Biochemist: Our target is a methyltransferase type 11 domain-containing protein from Actinomycetes. The site mixes histidines and charged residues with hydrophobic patches and exposed loop backbone. How does a nanobody cover the greasy parts while satisfying the polar ones?

The target is: MPARTAYHDDLGDHFARHAADSPYNAYVDRPAMLDLAGDVTGAKILDVGCGAGHYTAELLDRGAEVVGVDGSAALIRHARARTGGRADLRLHDLEEPLDLPDGAFDGALCALVLHHITRRAQLLGELRRVLRPGGWLLISTTHPTADWVHFGDSYFTDEWVDLPVGGPLSIHYQRATLEMFLTEVLSAGFVLERLIEPVPVPSLREVDPAAYEKLTRRPSFVGVRLLRL

The starting nanobody is: EVQLVESGGGLVQPGGSLRLSCAASGFKLYAYLMSWVRQAPGKGLEWIGRINSDGIILYNPSLESLVTISRDNSKNTLYLQMNSLRAEDTATYYCARKGEFGMLGGSGFEYWGQGTTVTVSS

Computed backbone of the complex, before any changes:
Amino acid sequence: MPARTAYHDDLGDHFARHAADSPYNAYVDRPAMLDLAGDVTGAKILDVGCGAGHYTAELLDRGAEVVGVDGSAALIRHARARTGGRADLRLHDLEEPLDLPDGAFDGALCALVLHHITRRAQLLGELRRVLRPGGWLLISTTHPTADWVHFGDSYFTDEWVDLPVGGPLSIHYQRATLEMFLTEVLSAGFVLERLIEPVPVPSLREVDPAAYEKLTRRPSFVGVRLLRL
Amino acid sequence: EVQLVESGGGLVQPGGSLRLSCAASGFKLYAYLMSWVRQAPGKGLEWIGRINSDGIILYNPSLESLVTISRDNSKNTLYLQMNSLRAEDTATYYCARKGEFGMLGGSGFEYWGQGTTVTVSS
């Protein structure tokens, strides 16, 4: 029996965005990216693809002013509840130019979002535009070496693949090498300040000992801190 | 060791109700996206719904009026309540945990239980 084709692309993408907060997000990416952000007291920060508001809430608690954007109305509702109205949260399709002013932000966070975007150069250009000169951009994405063996026998490919996420449902995303990722980001006019390859925080051991053992030995995500000059 | 064990299946008359259970061990169920799926005899897998770590539930629209997903974190157990059962709801029901890499990794590595069989017989 065939999988439901209508859910293959559109529902899969929405499902993936709604399911973004996993133990790997919570115990690997989020702590590392928040540490990479540094002192955000008084900073105006854009949370790109804010989802259910986990990064937004943490940034607010650390004294930042946060604007968040996400393409899912359901996730924005949950983000508003989580943040208690303390952030400016907007429904926005990230495949369209941002509706935000030039130079408005001290920093931006694009955590586990970019690999779902088709118009990546356009989004990166918009992020550069909305950041003030000297502003920073944090990006995290799936480590290019983490999953290539599951999709074929070659790391050196840029194919789009469908990743099953629950029975017949799939997520459509583009595979990329580390070179492709970095080249695209740097070509948008950013300067690389730091690259990190995070491991899980120790508390993952209590939640899933097997995942903790695996992720302390194998890459999962890559993060970069970038500067707009 | 990650394990998922479904239970609560059986024979039920049309219009009846059943609650299925999925006991998890080796990990905290609340930390993962957990799904219910089913497979009718001779058919492919059909996704029923899921609950994520935030407690947000999404259902297959065609089944939404018939099913309710819940969990009990103190018992590390996932539930599927099914109501107004019909003959076409006869299937083996599985709970599943999404793979370890979230959206990008572990696409064929979801942990599945052995399933529990529901038979709706007129």

Structural biologist: Every structure and outcome here is computed rather than measured. Numbering runs sequentially along each chain, without an antibody scheme. Each variant is built on, and compared with, the best design so far, our baseline.

Biochemist: Would you expect A to F at position 31 to loosen the nanobody's hold?

Structural biologist: Yes, the predicted hold loosens, so alanine stays. In CDR1, A31 only grazes target S22, P23 and V207. With phenylalanine there is no reliable model of the complex, so crowding by the ring is only a guess.

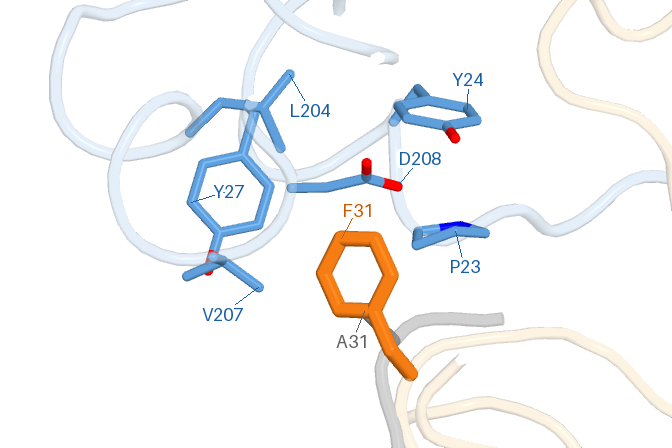
A to F at position 31, with the old side chain gray, the new one orange, and target residues including P23, V207 and D208 blue. Throughout, dashed lines are the polar contacts of just the one model drawn; only those that persist from model to model count as bonds in the text.

Biochemist: Against the baseline, does R to H at position 50 improve predicted binding?

Structural biologist: Yes, predicted binding improves, and H50 joins the baseline. Both side chains at this CDR2 position rest against target F15, so the contacts don't explain the gain. A largely neutral ring may suit that hydrophobic neighbor better than a long, charged chain.

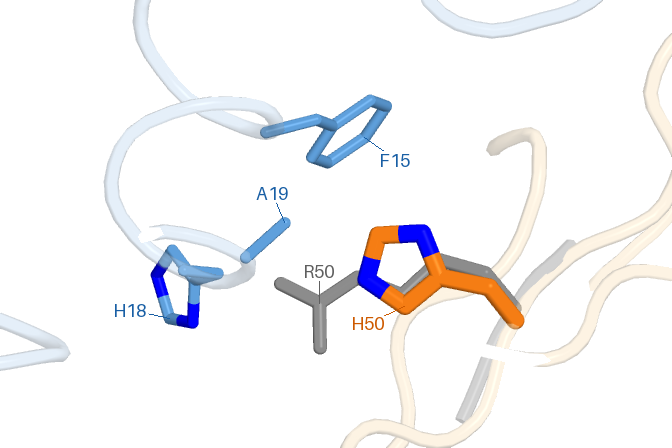
R to H at position 50, with target F15, H18 and A19.

Biochemist: After F to S at position 101, does modelled binding go down?

Structural biologist: No, it is predicted to stay level, and we keep F101. This CDR3 ring lies against target K214, whereas serine just brushes target D147. The ring's contact seems dispensable in this baseline.

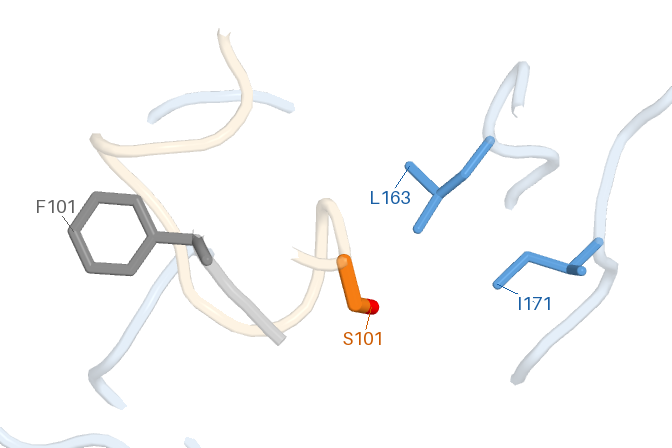
F to S at position 101, with the old binder laid onto the new pose beside target L163 and I171.

Biochemist: Is the variant with F to W at position 27 a stronger binder in the predictions?

Structural biologist: Yes, it is predicted to be stronger, and W27 is carried forward. Both rings sit in CDR1 against target D208. Tryptophan is broader and has a polar NH, which may make it a better neighbor for a carboxylate, though no new hydrogen bond appears.

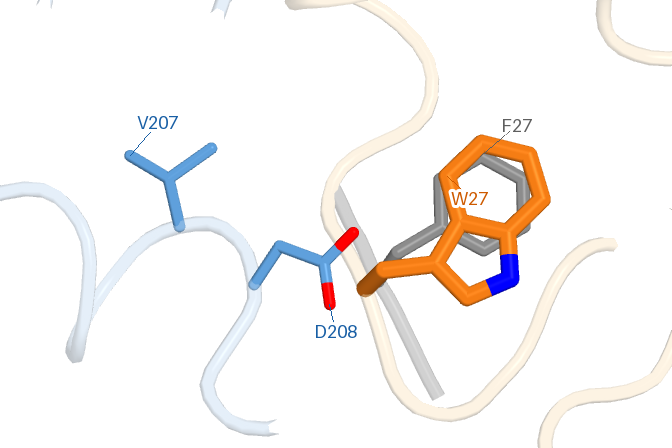
F to W at position 27, with target V207 and D208.

Biochemist: Would you expect Y to I at position 32 to loosen the hold?

Structural biologist: Yes, the modelled hold loosens, so Y32 remains. This CDR1 tyrosine contacts target P23 and D208 and hydrogen-bonds to the latter. Isoleucine keeps only the proline contact, suggesting that the tyrosine's reach and hydroxyl matter. The pose also shifts: among other changes, binder Y111 gains a hydrogen bond to target K214, while binder N52 loses one to the backbone of target H18.

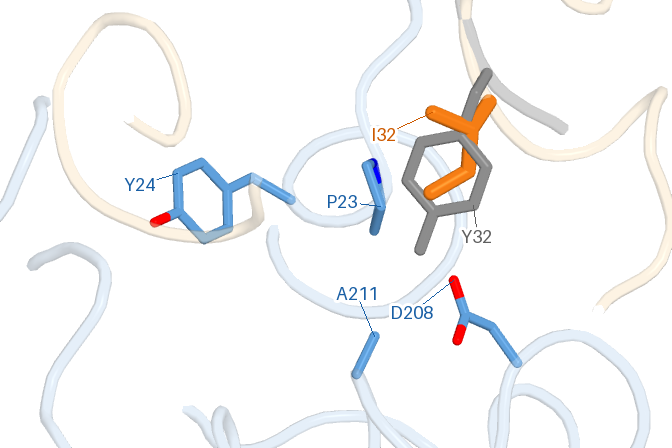
Y to I at position 32, with target P23, Y24, D208 and A211.

Biochemist: Take I to V at position 56, L to Y at position 58 and G to S at position 106 together. Does predicted binding improve on the baseline?

Structural biologist: No, predicted binding declines, and none is kept. In CDR2, the shorter V56 loses target H18 and scarcely reaches H78. Y58 trades leucine's contact with target F15 for H14 and H18, hydrogen-bonding to H18 and H78. In CDR3, S106 loses glycine's faint touch on target L163. The pose moves, and binder D54 loses its hydrogen bond to target H54. New hydrogen bonds don't guarantee a net gain, but no single edit can be blamed.

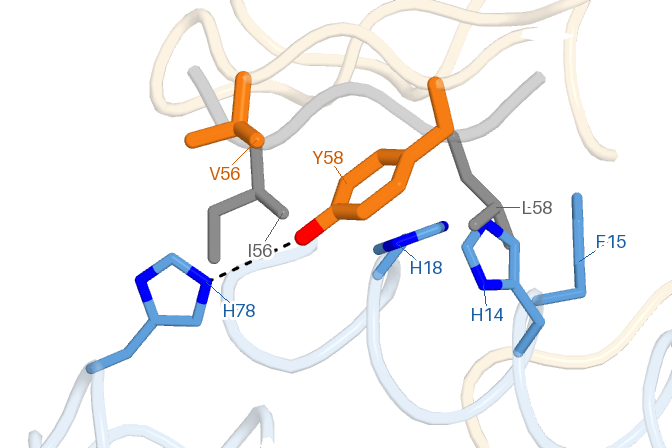
L to Y at position 58 and I to V at position 56, with target H14, F15, H18 and H78.

Biochemist: After Y to N at position 30, L to E at position 33 and G to L at position 102, does computed binding go down?

Structural biologist: Yes, it goes down in the prediction, and the baseline stands. In CDR1, N30 loses tyrosine's light contact with target V207, and E33 gives up leucine's packing against target A19, only skimming V165. In CDR3, L102 grazes target H150, where glycine has no steady partner. Putting a charge in place of L33 could be costly, but this variant doesn't isolate that.

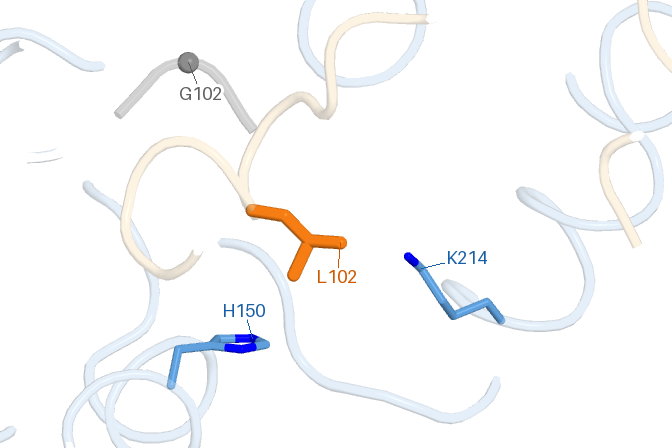
G to L at position 102, with the old binder laid onto the new pose beside target H150 and K214.

Biochemist: Is the variant with K to N at position 98 predicted to bind more strongly?

Structural biologist: Yes, computed binding is stronger, and N98 enters the baseline. The CDR3 lysine leans on target V165, while asparagine hydrogen-bonds to that residue's backbone. A short, neutral amide plausibly suits this exposed loop, even though binder D54 loses its packing against target H54.

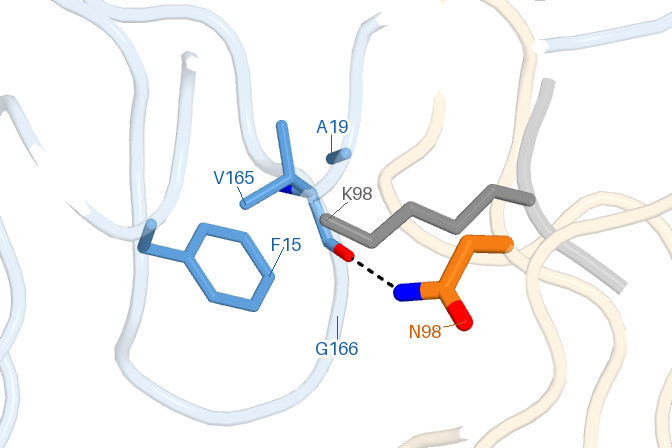
K to N at position 98, with target F15, A19, V165 and G166.

Biochemist: Would you expect H to W at position 50 to loosen the hold?

Structural biologist: No, the predicted hold is about unchanged, so H50 stays. Tryptophan keeps histidine's contact with target F15 and adds A19 and L169, without evident benefit. That fits the idea that a neutral ring matters here more than its size.

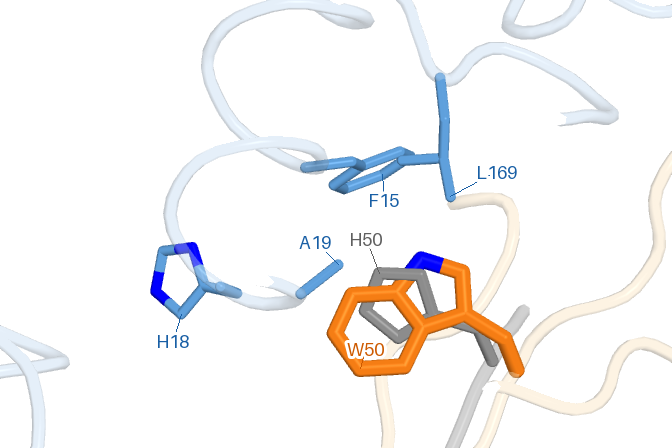
H to W at position 50, with target F15, H18, A19 and L169.

Biochemist: Compared with the baseline, does A to S at position 31 improve modelled binding?

Structural biologist: No, modelled binding declines, and we retain alanine. Serine settles against target P23, which alanine only brushes, but binder W47 and H50 both lose target F15. Since phenylalanine also fares worse, this spot may tolerate little beyond a methyl group.

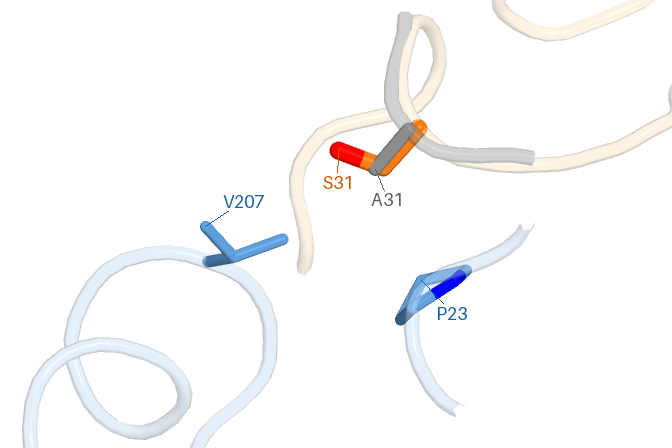
A to S at position 31, with target P23 and V207.

Biochemist: After G to N at position 99, G to L at position 102 and L to Y at position 104, does predicted binding go down?

Structural biologist: No, it is predicted to go up instead, and all three CDR3 edits join the baseline. Where G99 has no steady partner, N99 hydrogen-bonds to the backbone of target P164 and contacts V165. G102 only skims target D147, H150 and L163, whereas L102 nestles against target Y24, S220 and F221, its backbone hydrogen-bonding to K214. L104 just reaches target H150, while Y104 lies against D147, H150, F151 and L163.

The larger side chains appear to fill out the interface, but the pose shifts and the credit can't be divided. L102 also occurs in a losing combination, so its value may depend on its neighbors.

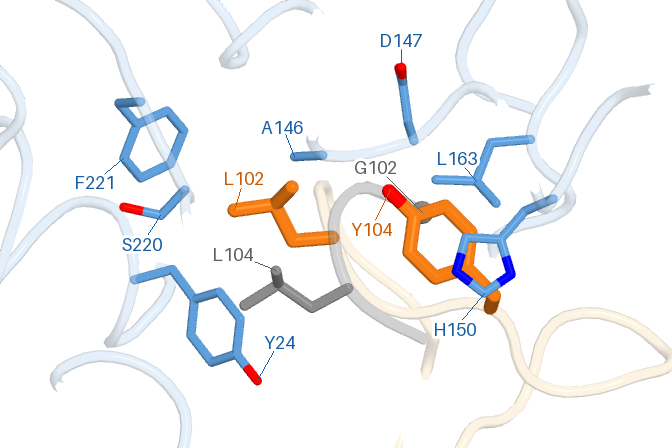
L to Y at position 104 and G to L at position 102, with the old binder laid onto the new pose among target residues including Y24, D147, H150 and F221.

Biochemist: Does N to D at position 52 make a stronger predicted binder?

Structural biologist: No, it is predicted to be weaker, so N52 stays in CDR2. Asparagine lightly touches target R17, and aspartate lightly touches R17 and H18, which doesn't explain the decline. Extra negative charge may be unwelcome in a loop where binder D54 already lies near target D21.

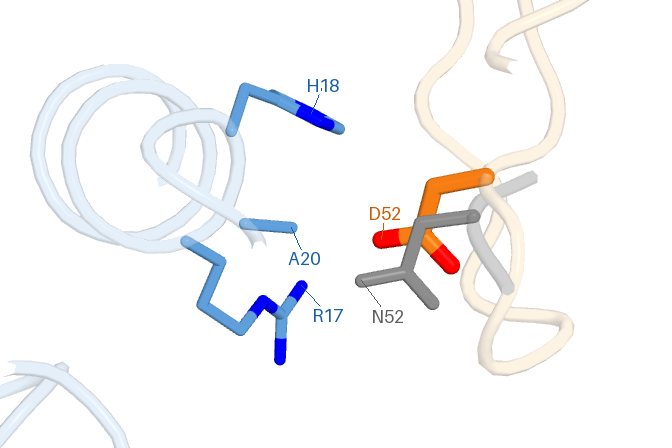
N to D at position 52, with target R17, H18 and A20.

Biochemist: Would you expect I to L at position 56 to loosen the hold?

Structural biologist: No, the computed hold is much the same, and I56 remains. Isoleucine rests against target R17 and H78, while leucine only grazes H78. That closer packing apparently adds little.

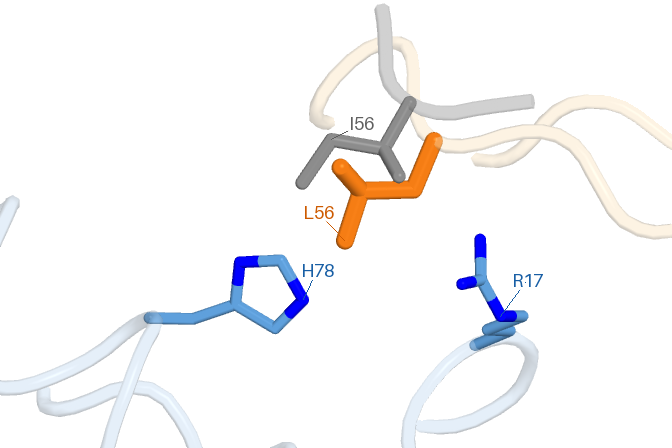
I to L at position 56, with target R17 and H78.

Biochemist: Does W to Y at position 27 improve predicted binding over the baseline?

Structural biologist: No, predicted binding is on a par, so we keep W27. Both rings lie against target D208. Each carries a polar group that phenylalanine lacks, which may be what this position rewards.

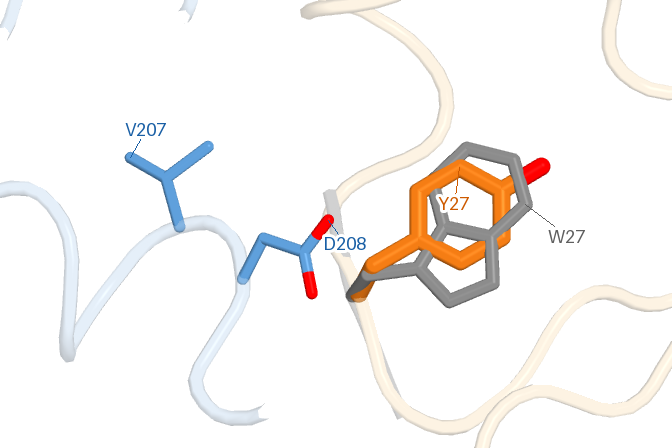
W to Y at position 27, with target V207 and D208.

Biochemist: Which design comes out best overall?

Structural biologist: The one carrying W27, H50, N98, N99, L102 and Y104. It ranks far above the start in the predictions, with a confidently modelled interface.

Its sequence is: EVQLVESGGGLVQPGGSLRLSCAASGWKLYAYLMSWVRQAPGKGLEWIGHINSDGIILYNPSLESLVTISRDNSKNTLYLQMNSLRAEDTATYYCARNNEFLMYGGSGFEYWGQGTTVTVSS

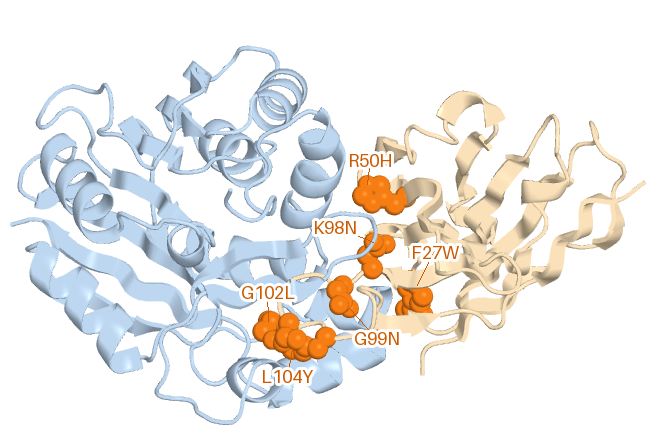
The whole final complex, with the target pale blue, the binder pale orange and side chains that differ from the start as orange spheres.

Biochemist: So what does this target want from a binder?

Structural biologist: Around target D208, the predictions favor tryptophan or tyrosine at binder position 27 and a hydrogen-bonding tyrosine at 32, alongside a salt bridge from binder R97. At 50 they favor a neutral ring over arginine; in the final model, H50 hydrogen-bonds to target H14.

In CDR3, they favor asparagine at 98 and, as a set, asparagine at 99, leucine at 102 and tyrosine at 104. The amides meet the backbone of target V165 and P164, while the larger side chains cover the patches around target Y24 and F151. Binder F101 ends up against target H115, H116, T142, I171 and Y173, so its earlier tolerance of serine may no longer hold.

The predictions argue against phenylalanine or serine in place of binder A31, isoleucine at 32 and aspartate at 52.